Scientist: The target is the bacterial galactose-6-phosphate isomerase subunit LacB: MKIALGCDHIVTDIKDKLKEKLTKDGHQVIDVGTYDFVRTHYPIFGQNAAELVVNKKADIAVIICGTGVGISNSAQKVKGARVALVRDLTQARFARKQYDANIIAFGGKITGLGIIEEAIDIFIRTKFRGDRKVVEYLDSIVKEYKEVSFAKELKDWDEGKYHD

The starting nanobody, numbered sequentially along its chain, is: QVQLQESGGGLVQAGGSLRLSCAKSGRGYTLITMGWFRQAPGKEREFVAAIRLASVDANYADSVKGRFTILRDKGMNTAYLQMNSLEPEDTAVYYCAATVSPERREEYFLFWGQGTQVTVSS

Predicted complex (target, then binder):
């Protein structure tokens, strides 16, 4: 399956380990960054991962930041994105089973890599068994998505203006 | 929808120079990598050059190193290919491509232009 993979600078090492795992499992990984530990603007990577999914360039996305909260909220703004921020295997299963989530998110400082890996496997393998009309209603709530240009933020990132 | 439009192709004599441009239009996606591929008649499409838009890190096919330079504008919506010391073997349709990842292998490029012809005469 095609899997978009995105993260912020806090958890790039975890994203790289997940890329290796998913590639070994036979998936095509589309790594949308970030790719080093230089502070970044995480909505860029959340938005790009979500865009790949909703435009059918990827089947699902996996997105990670420190807590998962920022990147998951940012991805959820994209029309057609169904993002689940999960902490355990039960949430991963329910996200697919009940809501047909197409994006799974984690906090790399919250959930250990072993649980993240198993949660991704469960998310991929669990079939939807919920009410499709509920899913269609949720998708319809966002009537128009107005894309935001991140050109300034990307330039600021390249110039090292994101620090703490 | 992202669209890529090439320009700057044409006929040039061997030893000459051309500069290709590729402009992104349309909404959606923050592009991370842009690149150029080419296809000569009867041959498979091959990699020429790619650039990571933020860091301006570039790489080249061995056949064009030292002769071609990939550049981008400050707005990160346009990539350029400066082609110097052109040879007849450089004759091809040149395609611009872009992706939302730092990957530079052809299968990771998601958006493609329609191509611009470059012809290098003897």
């Amino acid at each position: 399956m095609k899997i978009a993979l995105g993260c912020d600078h806090i958890v790039t090492d975890i994203k790289d380990k997940l890329k290796e795992k998913l590639t070994k499992d036979g998936h095509q990984v589309i790594d949308v960054g970030t790719y080093d530990f230089v502070r970044t603007h995480y909505p860029i990577f959340g938005q790009n991962a979500a865009e790949l999914v909703v435009n059918k360039k990827a089947d699902i996305a996996v997105i990670i930041c420190g807590t998962g909260v920022g990147i998951s909220n940012s991805a959820q703004k994209v029309k057609g994105a169904r993002v689940a921020l999960v902490r355990d295997l039960t949430q991963a299963r329910f996200a697919r089973k009940q809501y047909d989530a197409n994006i799974i998110a984690f906090g790399g400082k919250i959930t250990g890599l072993g649980i993240i890996e198993e949660a991704i496997d469960i998310f991929i393998r669990t079939k939807f068994r919920g009410d499709r009309k509920v899913v269609e209603y949720l998708d319809s709530i966002v009537k128009e998505y107005k894309e935001v240009s991140f050109a300034k933020e990307l330039k600021d990132w390249d110039e090292g203006k994101y620090h703490d | 929808q992202v669209q890529l439009q090439e320009s700057g192709g044409g006929l040039v004599q061997a030893g000459g120079s051309l500069r290709l441009s590729c402009a992104k239009s349309g909404r959606g996606y923050t592009l991370i990598t842009m690149g150029w591929f080419r296809q000569a008649p009867g041959k498979e499409r091959e990699f020429v050059a790619a650039i990571r838009l933020a860091s301006v890190d570039a790489n080249y096919a061995d056949s064009v190193k030292g002769r071609f330079t990939i550049l981008r504008d400050k707005g990160m919506n346009t990539a350029y290919l400066q082609m110097n010391s052109l040879e007849p073997e450089d004759t091809a349709v040149y395609y611009c491509a872009a992706t939302v990842s730092p990957e530079r292998r052809e299968e990771y490029f998601l958006f493609w232009g329609q191509g611009t012809q470059v012809t290098v005469s003897s």

Colleague: The structures and the changes in binding are all predictions, not measurements.

Scientist: What does Y29G in CDR1 do? The starting design has no reliable placement on the target, so its Tyr29 has no known partner.

Colleague: The mutant is level with the start in silico. Its placement is just as uncertain, so contacts tell us nothing, and the start remains the incumbent.

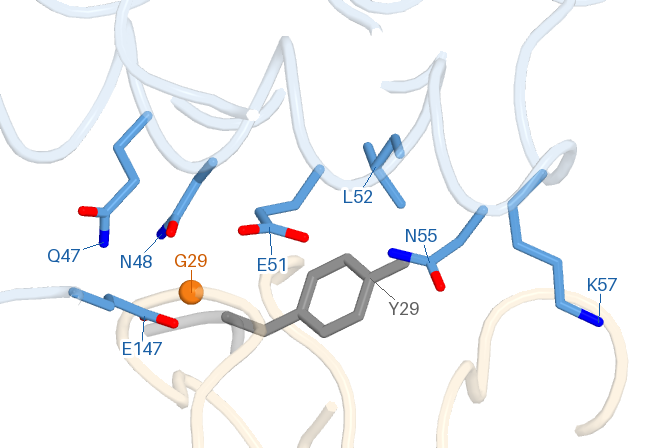
Y29G near the target's Glu51, Leu52 and Asn55, with the old side chain gray, the new one orange and target residues blue. Only one of the repeated predictions is pictured each time, with dashes for its possible hydrogen bonds; only those that persist from model to model count as bonds in the text.

Scientist: And P102R in CDR3, where the proline likewise has no established contact?

Colleague: It outperforms the start by a wide margin in silico and becomes the incumbent. A credible complex appears, with Arg102 lying against the target's Tyr35 and hydrogen-bonding to it through the backbone. Replacing proline frees a backbone NH and supplies a long side chain to cover the ring, and either could help.

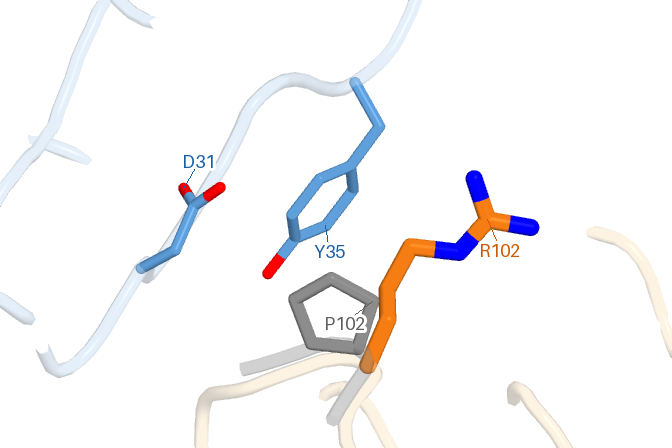
P102R beside the target's Asp31 and Tyr35.

Scientist: In CDR1, Arg27 rests against the target's Glu147. What about R27F?

Colleague: That mutant badly underperforms in silico, and the placement becomes uncertain again. A flexible, positive side chain probably suits that acidic neighbor better than an aromatic ring does.

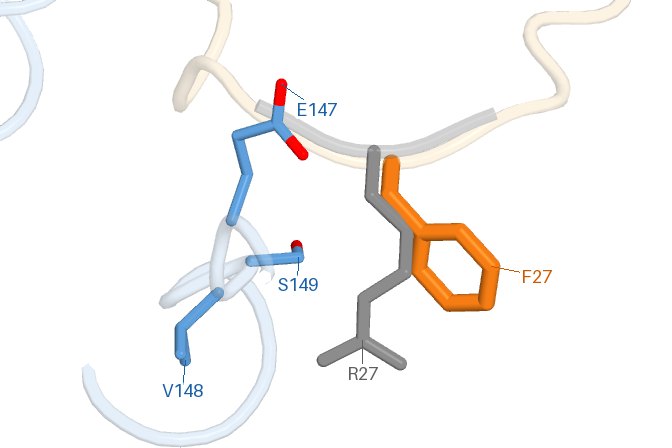
R27F with the target's Glu147, Val148 and Ser149.

Scientist: Take Y29W/S101G/Y108F. The binder's Tyr29 sits against the target's Glu51 and Leu52, hydrogen-bonding to the Glu51 backbone and to Asn55. In CDR3, Ser101 bonds to the target's Asp31 backbone, and Tyr108 grazes its Val29.

Colleague: In silico it underperforms heavily, with no dependable binding geometry. Each edit removes a hydroxyl, so lost hydrogen bonds are a plausible cause, but no single edit can be blamed.

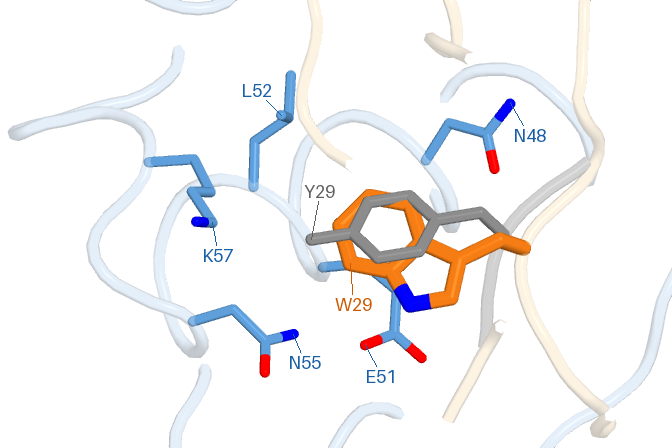
Y29W among the target's Asn48, Glu51, Leu52 and Asn55.

Scientist: Ser55 in CDR2 only brushes the target's Asp158. How does S55Y fare?

Colleague: It outperforms the incumbent in silico and takes its place. Tyr55 lies against the target's Trp157 and hydrogen-bonds to it, including to its backbone, while its own backbone bonds to Asp158. Elsewhere, the binder's Gln1 loses a bond to the target's Asn55, and CDR1 picks up the target's Lys146 and Ser149. Tyrosine likely helps by offering a broad ring and a polar tip where serine hardly reaches.

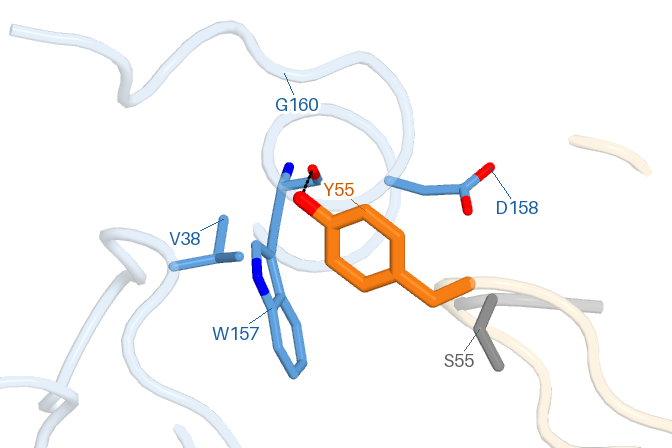
S55Y near the target's Val38, Trp157 and Asp158.

Scientist: Next door, Ala54 touches the target's Leu154 and Trp157. What happens with A54P?

Colleague: We get a new incumbent, since this mutant outperforms in silico. Pro54 keeps only Trp157, but the binder's Ile32 now meets the target's Tyr35 and Trp157. CDR1 also trades Lys146 and Ser149 for a bond from its Gly28 backbone to the target's Glu147. Proline may hold CDR2 in a shape that seats the neighboring residues better.

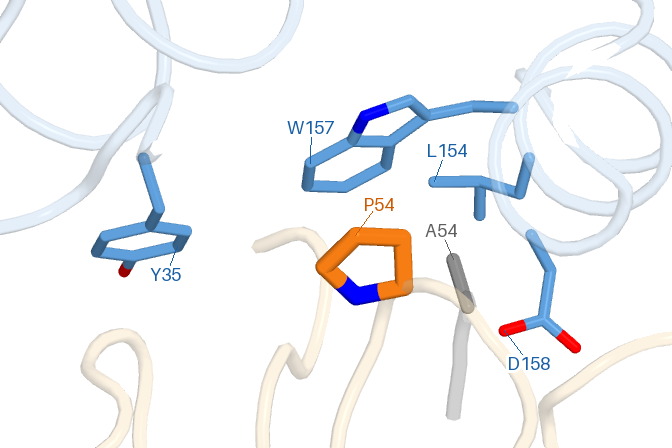
A54P with the target's Tyr35, Leu154 and Trp157.

Scientist: Consider P54T/Y108L/F111Y. Pro54 leans on the target's Trp157, while in CDR3 Tyr108 meets its Gln28 and Phe111 its Lys57.

Colleague: The combination underperforms severely in silico and has no trustworthy placement. Losing proline's rigidity could contribute, though the CDR3 edits can't be separated from it.

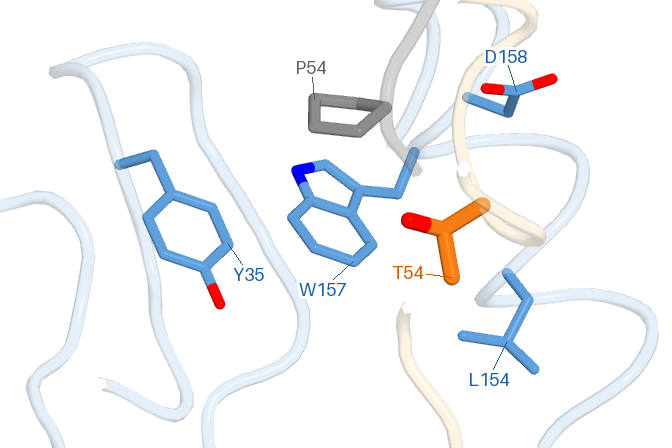
P54T, with the mutant laid onto the earlier design's pose, near the target's Tyr35 and Trp157.

Scientist: In the incumbent, Tyr55 hydrogen-bonds to the target's Asp36, and both touches Asp158 and bonds to it through the backbone. What does Y55L give?

Colleague: A mutant that underperforms in silico. Leu55 retains only a backbone bond to Asp158. Since serine also does less well here, this acidic patch seems to want length and a hydrogen-bond donor together.

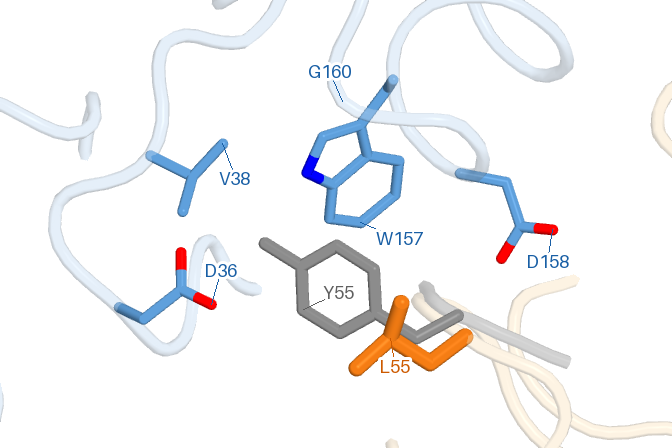
Y55L beside the target's Asp36, Trp157 and Asp158.

Scientist: And V56I? That CDR2 valine has no lasting contact with the target.

Colleague: It ties in silico, so valine stays. Ile56 reaches the target's Asp158 and bonds to it through the backbone, but these additions bring no evident gain.

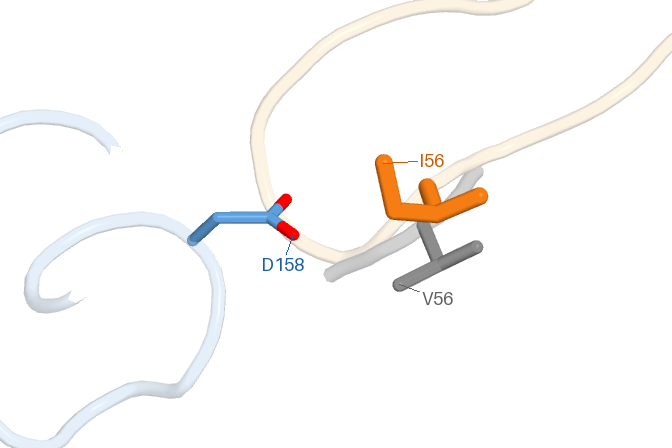
V56I next to the target's Asp158.

Scientist: The binder's Ser101 now only skims the target's Ile30, Asp31 and Tyr35. How about S101F?

Colleague: It underperforms by a long way in silico. Phe101 settles against the target's Ile30 and Val32, and new contacts include a salt bridge from the binder's Lys24 to Glu147. However, the binder's Ile32, Val100 and Tyr108 lose the target's Tyr35, Leu52 and Gln28, respectively. The ring probably makes room for itself by shifting the interface.

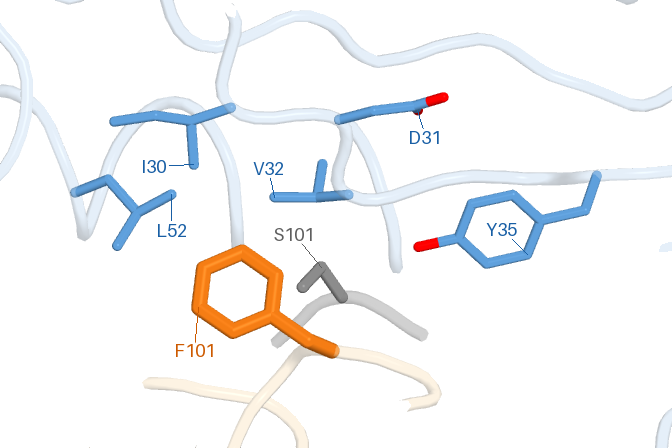
S101F with the target's Ile30, Asp31, Val32 and Tyr35.

Scientist: Leu110 in CDR3 lies along the target's Lys57. Does L110Y change things?

Colleague: The two are about even in silico, and leucine is kept. Tyr110 holds on to Lys57 and adds the target's Leu52, so the position apparently has room for a ring without needing one.

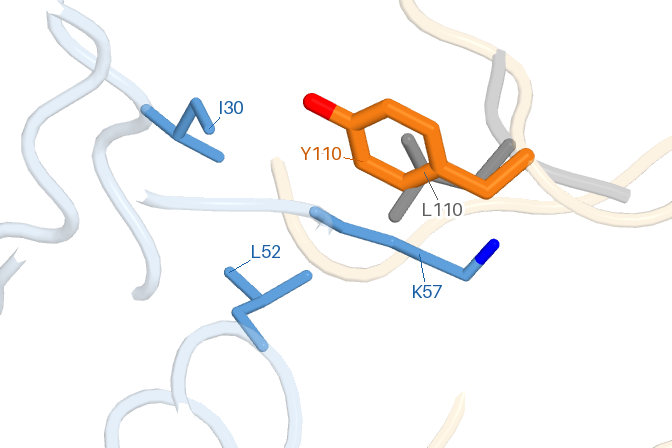
L110Y near the target's Ile30, Leu52 and Lys57.

Scientist: What about R102G, given that Arg102 rests on the target's Tyr35?

Colleague: Glycine underperforms arginine in silico. Gly102 makes a backbone bond to Tyr35, and the binder's Arg52 and Ser101 gain contacts, but its Tyr55 loses the target's Asp36, Tyr108 loses Gln28 and Leu110 loses Lys57. That suggests arginine's side chain contributes, beyond simply freeing the backbone from proline.

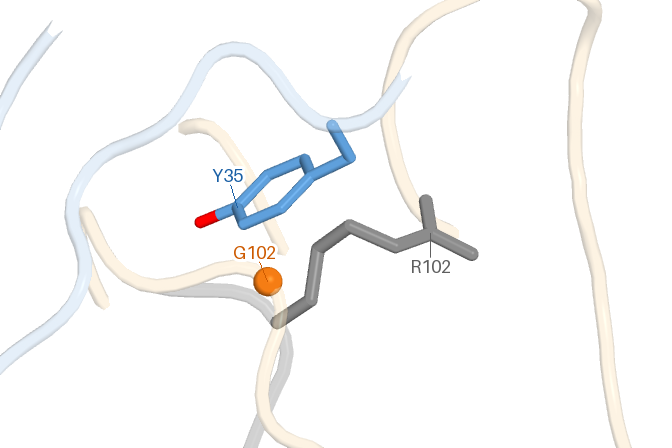
R102G beside the target's Tyr35.

Scientist: Take A58T/E103G/Y108D. Ala58 in CDR2 has no stable contact, Glu103 in CDR3 just grazes the target's Lys19, and Tyr108 sits against its Gln28.

Colleague: This mutant outperforms the incumbent in silico, and all three edits carry forward. None of the new residues touches the target consistently, so contacts don't explain the gain. Loop shape might, but no edit can be singled out.

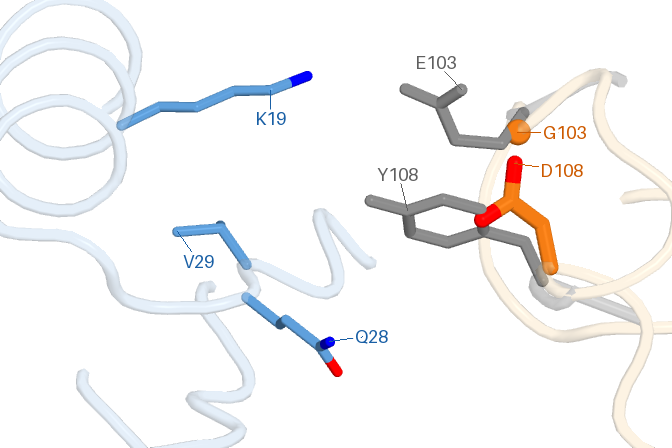
Y108D and E103G with the target's Lys19, Gln28 and Val29.

Scientist: How does T30N/I32Y/F111W do? In CDR1, Thr30 touches the target's Ile44 and Leu154 and bonds through its backbone to Asn48, while Ile32 meets the target's Tyr35 and Trp157. Phe111 lies against its Lys57.

Colleague: It sharply underperforms in silico. Asn30 keeps Asn48 and Leu154, drops Ile44, and adds the target's Phe150 and backbone bonds to Val148 and Phe150. Tyr32 leaves Tyr35, spreads over the target's Val32, Ile44, Phe45, Leu154 and Trp157, and bonds to Asn48 and the Val32 backbone. Trp111 stays on Lys57. The extra bulk may distort the fit, though the edits are confounded.

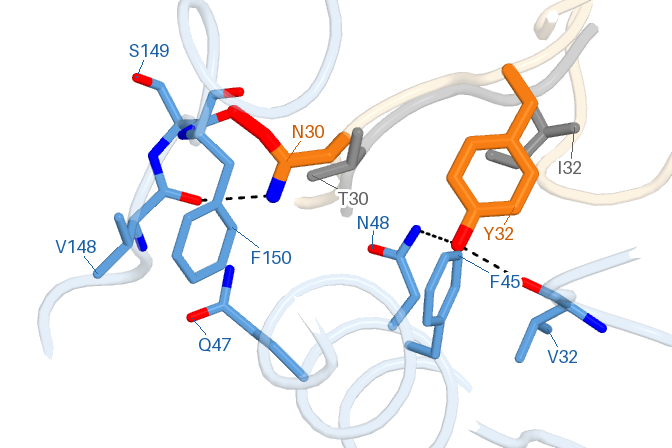
T30N and I32Y among the target's Val32, Phe45, Asn48, Val148 and Phe150.

Scientist: And T30R alone, replacing that threonine against the target's Ile44, Leu154 and Asn48?

Colleague: In silico, it underperforms the incumbent. Arg30 keeps Asn48 and Leu154, forms a salt bridge with the target's Glu147, bonds to its Val148 backbone and touches Phe150. Like asparagine, it gives up Ile44, so threonine's compact, branched shape may be worth more than the added polar contacts.

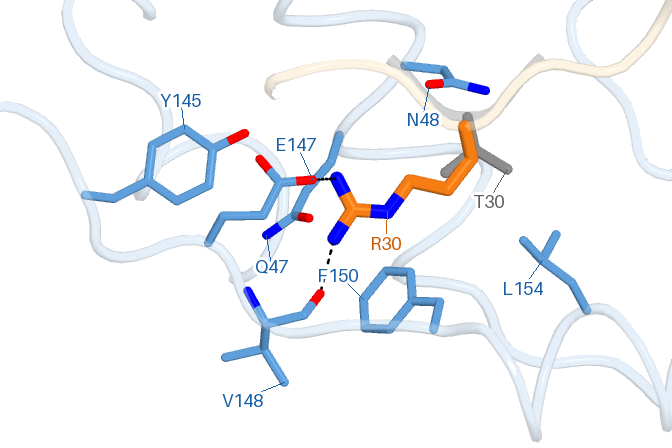
T30R near the target's Asn48, Glu147, Val148, Phe150 and Leu154.

Scientist: Consider G26N/P54D/R102P. Gly26 in CDR1 brushes the target's Glu147, Pro54 rests on its Trp157, and Arg102 on its Tyr35.

Colleague: That set underperforms drastically in silico. Asn26 has no steady partner, while Asp54 and Pro102 keep the old ones. The binder's Val100 gains the target's Val32, but its Ile32 and Leu53 both lose Trp157, and Leu53 loses Asp158 too. Overwriting two earlier beneficial edits is a likely cause, though the blame can't be divided.

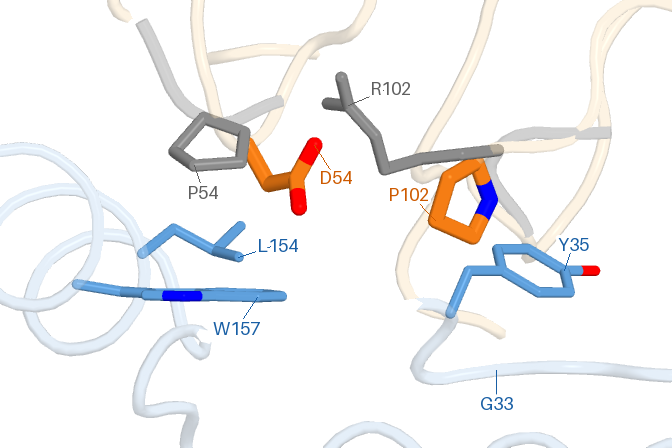
P54D and R102P, with the old binder laid onto the new pose, near the target's Tyr35 and Trp157.

Scientist: What does P54L do by itself, replacing the proline against the target's Trp157?

Colleague: Leucine underperforms proline by a large margin in silico. It reaches the target's Tyr35 and Phe45 as well as Trp157, while the binder's Tyr55 gains Tyr35 and its Leu53 gains Leu154. Yet its Ile32 and Leu53 again come off Trp157, and Leu53 off Asp158. With alanine workable and proline better, I infer that a compact residue here leaves its neighbors room at the tryptophan.

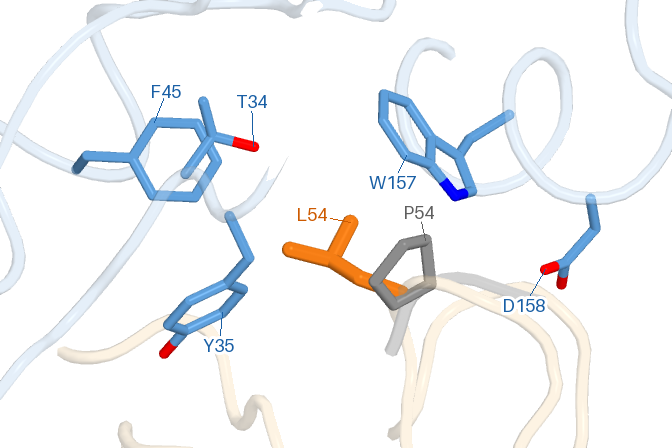
P54L with the target's Tyr35, Phe45, Trp157 and Asp158.

Scientist: Which design is best overall?

Colleague: The one carrying A54P/S55Y/A58T/P102R/E103G/Y108D. It far outperforms the start in silico, and its interface is predicted with confidence: QVQLQESGGGLVQAGGSLRLSCAKSGRGYTLITMGWFRQAPGKEREFVAAIRLPYVDTNYADSVKGRFTILRDKGMNTAYLQMNSLEPEDTAVYYCAATVSRGRREEDFLFWGQGTQVTVSS

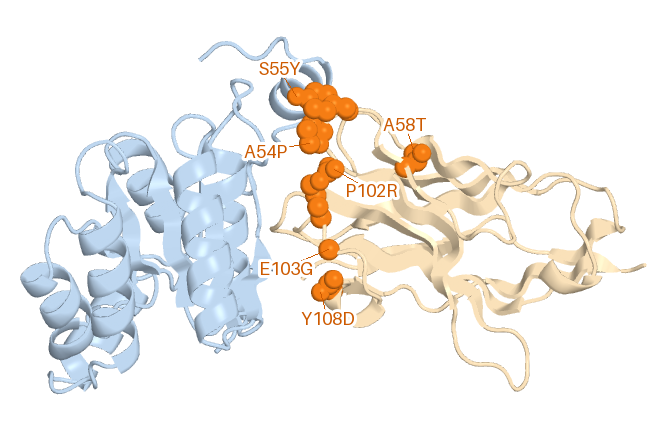
The whole final complex, with the target pale blue, the binder pale orange and side chains that differ from the start as orange spheres.

Scientist: So what does this target want from a binder?

Colleague: The predictions favor close, nonpolar cover for the target's Trp157, supplied by the binder's Ile32, Leu53 and a compact, rigid Pro54. The target's Tyr35 takes Ile32 and the long side chain of Arg102. Its acidic Asp36 and Asp158 suit a large hydrogen-bond donor, Tyr55, with framework Arg72 forming a salt bridge to Asp158.

In CDR1, the binder's Tyr29 lies against the target's Glu51 and Leu52 and bonds to Asn55, and a small, branched Thr30 fits against Ile44 and Leu154. Arginine is favored over phenylalanine at binder position 27. In CDR3, nonpolar Val100 covers the target's Asn48 and Leu52, while Leu110 and Phe111 lie along its Lys57.

The predictions argue against bulk at binder positions 30, 54 and 101, leucine or serine at 55, and proline or glycine at 102. They also argue against adding contacts for their own sake, especially at the expense of those with the target's Trp157 and Tyr35.